# Reading a nanobody interface on an Acinetobacter DUF2508 protein

The surface this nanobody covers has a mixed character. Its target, a DUF2508 family protein from Acinetobacter, presents an acidic loop, helices bearing aromatic and positively charged side chains, and a phenylalanine-containing loop near the end of the chain.

Target sequence: MHAEQLSQEKYDALLNQYMQIIQNTKVVLDSEDTSSTFAEQNKAFCERINAYQDIKKISEENKQLENASHMLLAANYYLERQSKSLELGGFSDSPFCKRK

Starting nanobody: DVQLVESGGGLVQPGGSLRLSCAASGFTFSKYMMGWFRQAPGKEREFIGAIEGGDGETFYAISEKGRFTISRDNSKNTLYLQMNSLRPEDTAVYYCAKLRRDHGFLPEDVQYWGQGTLVTVSS

A model of the two together, with the target as the first chain:
Amino acid sequence: MHAEQLSQEKYDALLNQYMQIIQNTKVVLDSEDTSSTFAEQNKAFCERINAYQDIKKISEENKQLENASHMLLAANYYLERQSKSLELGGFSDSPFCKRK
Amino acid sequence: DVQLVESGGGLVQPGGSLRLSCAASGFTFSKYMMGWFRQAPGKEREFIGAIEGGDGETFYAISEKGRFTISRDNSKNTLYLQMNSLRPEDTAVYYCAKLRRDHGFLPEDVQYWGQGTLVTVSS
């Protein structure tokens, strides 16, 4: 597969979609003492990780577009913190969220 | 009000064993990953290991080599750390922590710490 060049309009639409996914996970992951089950927490975490990975991908492939460089930095920051946390636990991959 | 209260620390000889407890309140204990950390004098807090909610899986720092065992009893809202074959370098204040998956095992991302219990390993 090769990088896909996006119009600004299409990039913004995808970015908004991924940001909405992240926003939707906040009630499960960021709230104190939610009613969510363990399975729901795992699913929300996976959705958040995947959304940041998707933001990284479209932003990296389209660095010339407005906001792309800033969103790439934000996605990298988040994903790098997760990688550091896994290294402390001795894992190469998240035990809570398997990626393809 | 989240509260985490560690107990079971004390003085132990090298090669000895100690079991730490952490009594948790103010949240639904069984739904959250819990962790143990320690802080030796003059050092940063370091991750020991964590345990998933429910009957969940345990995860240990790569530097930990099977001397420590984390368990939980959800009916008693209690987290445990069994420490065996203790060495002088295990001397530290041991902390219980409530963890979230999104914040991982980094000490700076833990929002709720216990007060700590001192373990001293000395002849």

Every structure and every change in binding described here is computed by a model, with nothing measured in the lab. Residues are numbered sequentially along each chain, without an antibody numbering scheme. Each design is made from, and compared with, the best one so far, called the parent sequence.

## Design 1: L106W

Does L106W leave binding unchanged?

Prediction: No, binding goes down.

Leu106, in the binder's third binding loop (CDR3), rests against the target's helical residues Arg81, Ser85 and Leu88. Tryptophan may be too bulky here, but the variant cannot be placed reliably, so that is only an inference. Leucine stays.

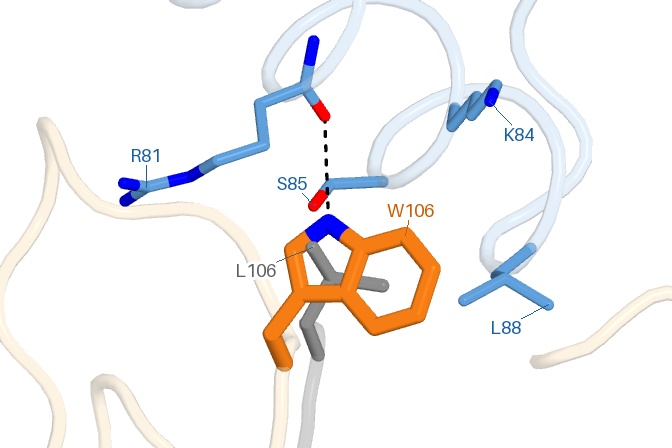
L106W beside target Arg81, Lys84, Ser85 and Leu88, with the old side chain gray, the new one orange and target residues blue. The close-ups each come from a single predicted structure, whose polar contacts are dashed; only those that persist from model to model count as bonds in the text.

## Design 2: K31H

Does binding get worse or better with K31H?

Prediction: Far better, most likely.

In the binder's CDR1, Lys31 only grazes the target around Thr34 to Gln41. Histidine hydrogen-bonds to the backbone of target Thr34, lies against Ser35 and uses its own backbone to bond with Gln41. A compact polar ring seems to suit this loop better than a long, flexible lysine.

Binder Val2, Phe27 and Tyr32 also gain contacts with the loop, although the salt bridge from binder Lys98 to target Glu32 is lost. K31H joins the parent sequence.

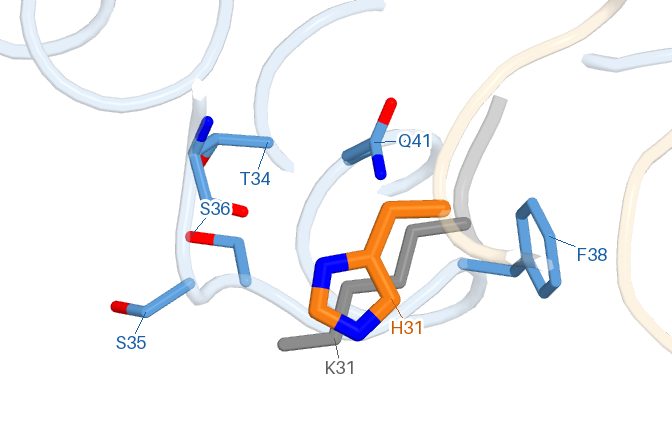
K31H with target Thr34, Ser35, Ser36, Phe38 and Gln41.

## Design 3: E108R

Does the E108R variant bind less well than the parent sequence?

Prediction: Yes, far less well.

Glu108 in CDR3 forms a salt bridge with target Lys84. Arginine would put two positive charges together, a plausible cause of the drop, though there is no trustworthy pose to confirm it. Glutamate is kept.

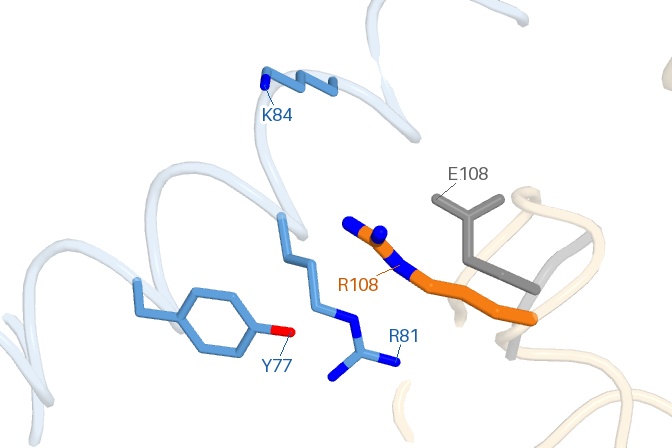
E108R near target Tyr77, Arg81 and Lys84.

## Design 4: R101F + D102I

Is binding unchanged by R101F + D102I?

Prediction: No, it falls sharply.

In CDR3, Arg101 lies against target Leu29, Phe45 and Phe96 and hydrogen-bonds to Gln41 and Asn42. Phenylalanine still meets the aromatic residues but gives up those bonds. Next door, binder Asp102 has a salt bridge to target Arg48 and a hydrogen bond to Tyr78, which isoleucine cannot supply.

The mutations arrive together, so neither can take the blame alone. Both are dropped.

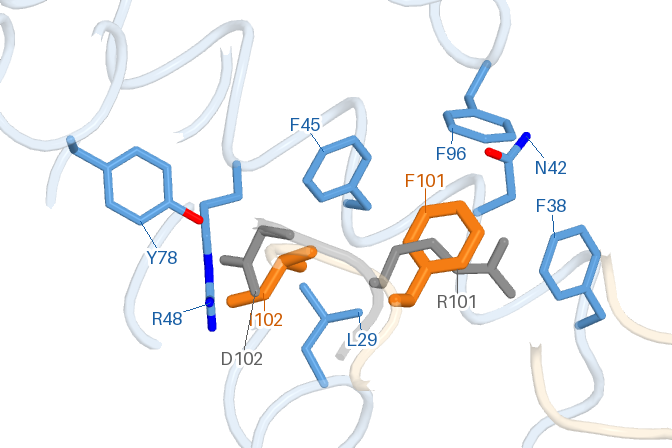
R101F + D102I among target Leu29, Phe38, Asn42, Phe45, Arg48, Tyr78 and Phe96.

## Design 5: H103E

Is binding worse or better with H103E?

Prediction: Much worse, most likely.

His103 in CDR3 nestles against target Tyr78, Arg81 and Gln82 and hydrogen-bonds to the Tyr78 backbone. Glutamate might look like a partner for that arginine, yet the variant has no dependable modelled structure. Losing the flat ring may be the cost. The parent sequence stands.

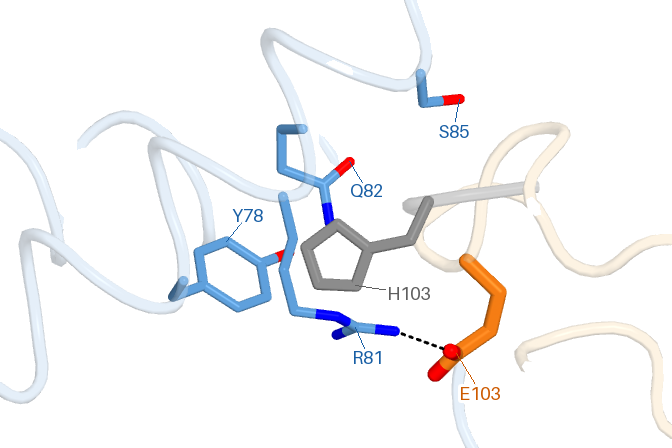
H103E beside target Tyr78, Arg81, Gln82 and Ser85.

## Design 6: Y112R

Does Y112R weaken binding relative to the parent sequence?

Prediction: No, it binds about as well.

Tyr112, at the end of CDR3, touches and hydrogen-bonds to target Glu32. Arginine makes a salt bridge with the same residue, apparently an even trade. The mutation is not carried forward.

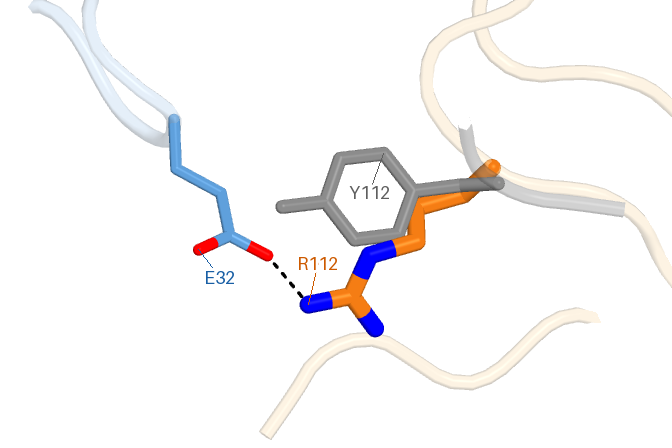
Y112R with target Glu32.

## Design 7: F27H

Does binding stay the same with F27H?

Prediction: No, it decreases.

Phe27 in CDR1 leans on target Asp33, which histidine scarcely reaches. Binder Thr28 and Tyr32 also lose hydrogen bonds to the acidic loop, suggesting that phenylalanine helps seat its neighbours. Phe27 remains.

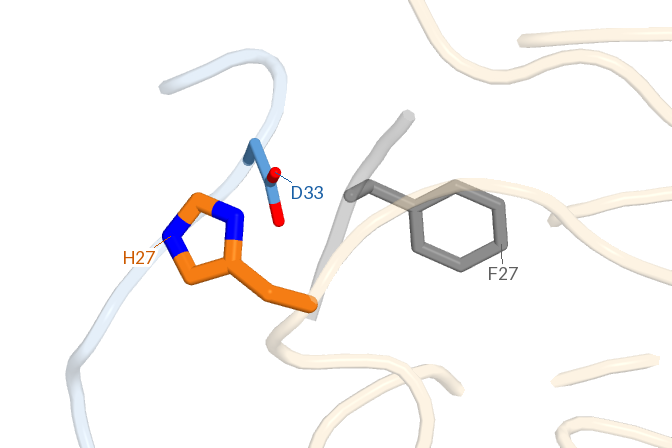
F27H near target Asp33, with the old binder laid onto the new pose.

## Design 8: D102V

Which way does binding move with D102V, worse or better?

Prediction: Far worse, in all likelihood.

This time binder Asp102 changes alone. Valine would remove a close approach to the like-charged target Asp30, but it cannot bond with the side chains of Arg48 or Tyr78. Those interactions probably outweigh the repulsion, although the variant's pose is uncertain. Aspartate stays.

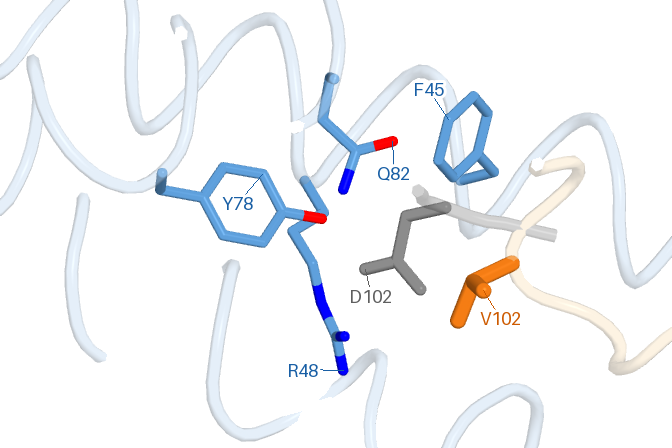
D102V with target Phe45, Arg48, Tyr78 and Gln82.

## Design 9: H103F + L106N

Does the H103F + L106N variant bind less well than the parent sequence?

Prediction: No, it binds better.

Binder Phe103 gives up histidine's hydrogen bond to the target Tyr78 backbone but keeps a ring against Tyr78, Arg81 and Gln82. Where binder Leu106 simply rested on the helix, asparagine adds hydrogen bonds to the backbone of target Arg81 and Ser85.

Either mutation, or both, could account for the gain. The pair enters the parent sequence.

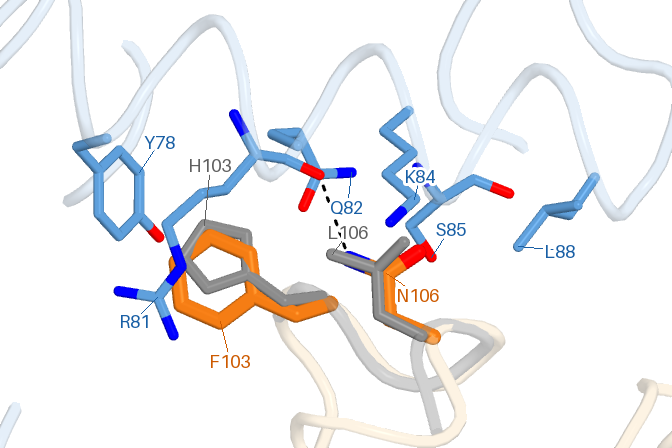
H103F + L106N along target Tyr78, Arg81, Gln82, Lys84, Ser85 and Leu88.

## Design 10: Y32F + F103I

Does Y32F + F103I leave binding where it is?

Prediction: No, it drops steeply.

In CDR1, Phe32 still touches target Asp33 and Thr34 but lacks tyrosine's hydrogen bond to the Thr34 backbone. In CDR3, Ile103 loses the ring's contacts and merely brushes target Ser85, while binder Asn106 loses its bonds to the helix backbone. The effects cannot be separated, and neither mutation is kept.

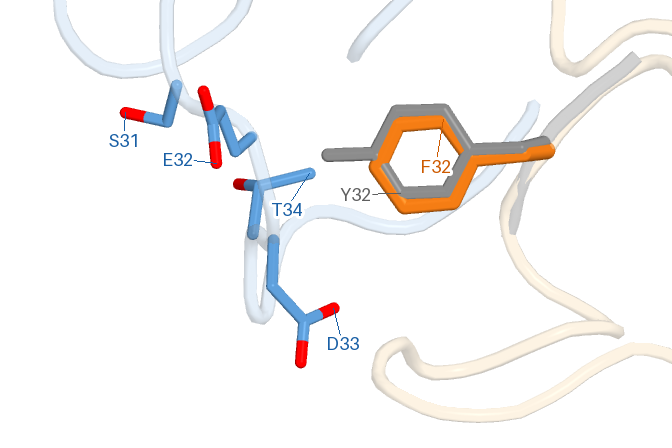
Y32F beside target Ser31, Glu32, Asp33 and Thr34.

## Design 11: E57W + F103Q

Does E57W + F103Q make binding worse or better?

Prediction: Much worse, most likely.

Glu57 in CDR2 has no consistent contact with the target, whereas binder Phe103 sits against a target helix. That makes the lost ring a suspect, but without a reliable pose or separate variants, the tryptophan cannot be cleared. Both are set aside.

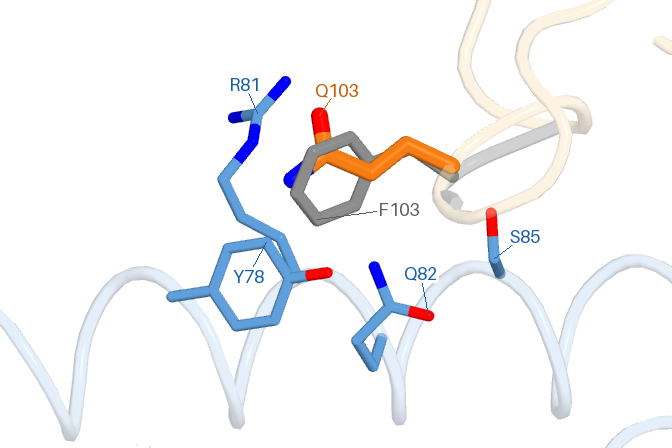
F103Q near target Tyr78, Arg81, Gln82 and Ser85.

## Design 12: F105W

Is the F105W variant a weaker binder than the parent sequence?

Prediction: No, it is a stronger one.

Phe105 in CDR3 covers target Ser85, Gly89 and Phe91. Tryptophan retains these contacts and its backbone hydrogen bond to Ser85, and extends to target Leu86 and Phe96. The larger ring appears to fill this hydrophobic patch more fully, even though binder Gly104 loses a backbone hydrogen bond. F105W is carried forward.

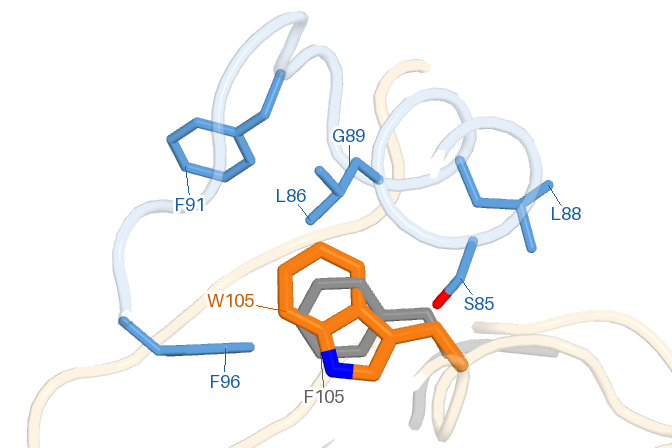
F105W against target Ser85, Leu86, Leu88, Gly89, Phe91 and Phe96.

## Design 13: D102L

Is binding unaffected by D102L?

Prediction: No, it goes down a long way.

Leucine branches like aspartate but carries no charge. At binder position 102 it still touches target Phe45, while the links to Arg48 and Tyr78 disappear, as does the salt bridge from binder Arg100 to target Asp30. Hydrophobic contact seems a poor substitute for the carboxylate, so Asp102 stays.

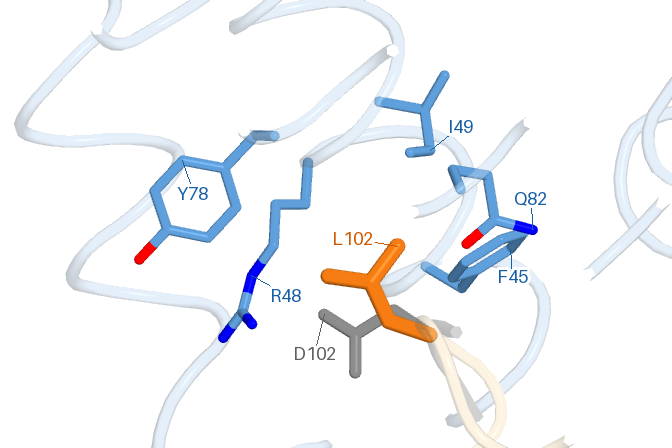
D102L among target Phe45, Arg48, Ile49, Tyr78 and Gln82.

## Design 14: F103L

Does binding worsen or improve with F103L?

Prediction: It most likely worsens greatly.

Binder Leu103 still reaches target Tyr78, Arg81 and Gln82, but its backbone no longer hydrogen-bonds to Gln82. Binder Asn106 also loses its bond to target Ser85. These modest changes only partly explain so large a drop, though it fits a preference for a flat ring at position 103. Phenylalanine is retained.

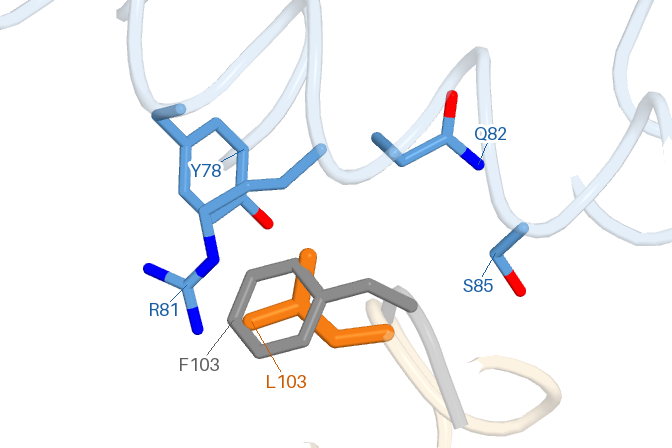
F103L with target Tyr78, Arg81, Gln82 and Ser85.

## Design 15: G54A + D102I

Does the G54A + D102I variant bind less well than the parent sequence?

Prediction: Yes, far less well.

Gly54 in CDR2 only skims target Phe38, and the variant's placement is too uncertain to show what alanine does there. Losing binder Asp102 could be enough, judging by the valine and leucine variants, but this pair does not isolate it. Neither mutation is adopted.

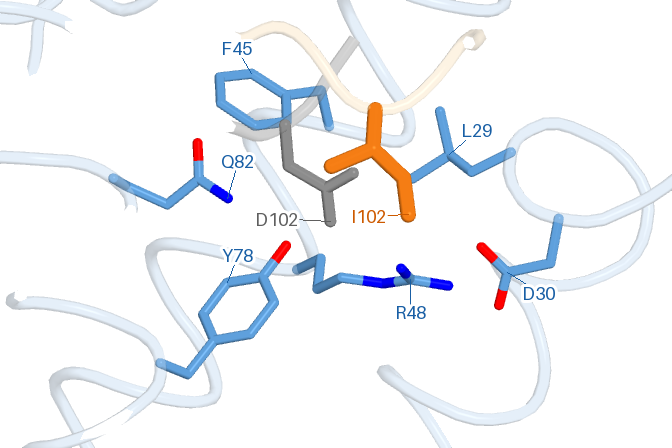
D102I near target Leu29, Asp30, Phe45, Arg48, Tyr78 and Gln82.

## Design 16: R101S

Does R101S leave binding unchanged?

Prediction: No, binding falls markedly.

Binder Arg101 stretches across target Leu29, Phe45 and Phe96 and hydrogen-bonds to Asn42. Serine keeps the Leu29 contact and bonds to target Gln41 instead, but falls short of the phenylalanines. Reaching these rings probably matters more than having a hydrogen bond. The parent sequence stands.

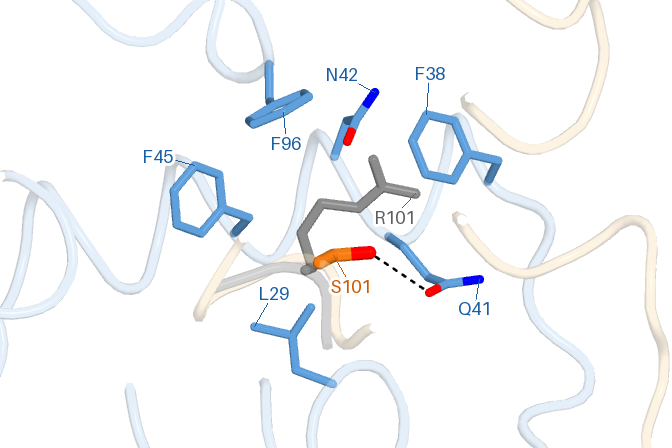
R101S with target Leu29, Phe38, Gln41, Asn42, Phe45 and Phe96.

## Design 17: R101M

Is binding worse or better with R101M?

Prediction: Better, most likely.

Binder Met101 preserves arginine's contacts with target Leu29, Phe45 and Phe96, adds Phe38, and touches Asn42 without the hydrogen bond. Binder Met33 and Glu52 also meet target Phe38, while binder Asp55 leaves it. A long, flexible, uncharged side chain appears well matched to this largely hydrophobic cluster. R101M is kept.

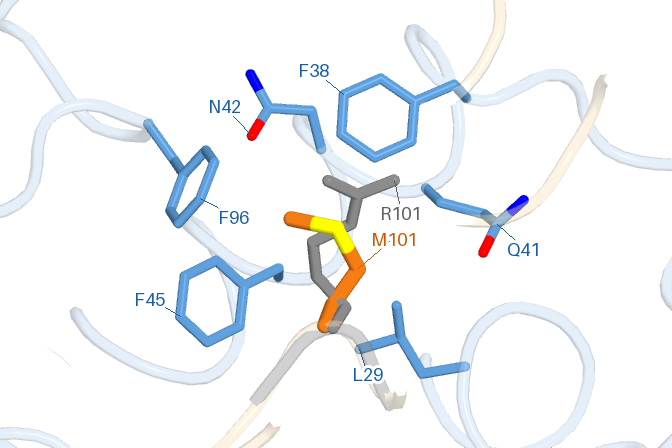
R101M among target Leu29, Phe38, Gln41, Asn42, Phe45 and Phe96.

## K31H + R101M + H103F + F105W + L106N together

Design 17 ranks best overall and is predicted to bind far better than the starting nanobody.

Final sequence: DVQLVESGGGLVQPGGSLRLSCAASGFTFSHYMMGWFRQAPGKEREFIGAIEGGDGETFYAISEKGRFTISRDNSKNTLYLQMNSLRPEDTAVYYCAKLRMDFGWNPEDVQYWGQGTLVTVSS

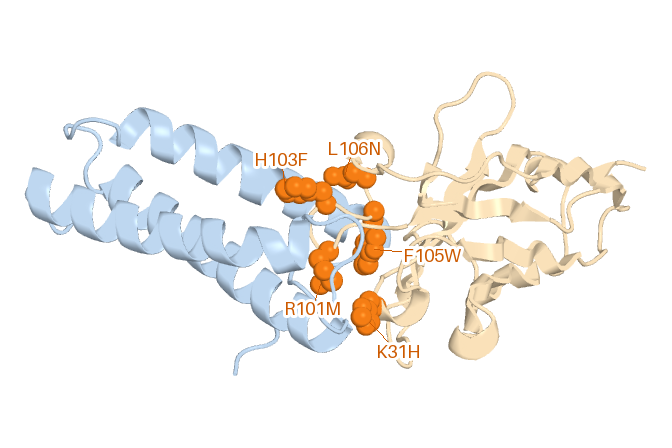
The whole final complex, with the target pale blue, the binder pale orange and side chains that differ from the start as orange spheres.

## What this target wants from a binder

The predictions favor a CDR3 that covers the target's hydrophobic residues. That means a long nonpolar side chain at binder position 101, where methionine meets target Leu29, Phe38, Phe45 and Phe96, and a large aromatic at 105, where tryptophan reaches target Leu86, Phe91 and Phe96. Binder position 103 does best with a flat ring. Phenylalanine there is favored together with a hydrogen-bonding asparagine at 106, though their separate shares are unknown.

They also favor acidic residues opposite the target's positive charges, with binder Asp102 facing Arg48 and binder Glu108 facing Lys84. Along the target's acidic loop, the preferred CDR1 has histidine at 31 and phenylalanine at 27, while binder position 112 accepts tyrosine or arginine.

The changes to avoid, all predicted to weaken binding, are a hydrophobic replacement for binder Asp102, a charge reversal at 108, loss of the ring at 103, a short serine at 101, histidine at 27 and a bulky tryptophan at 106.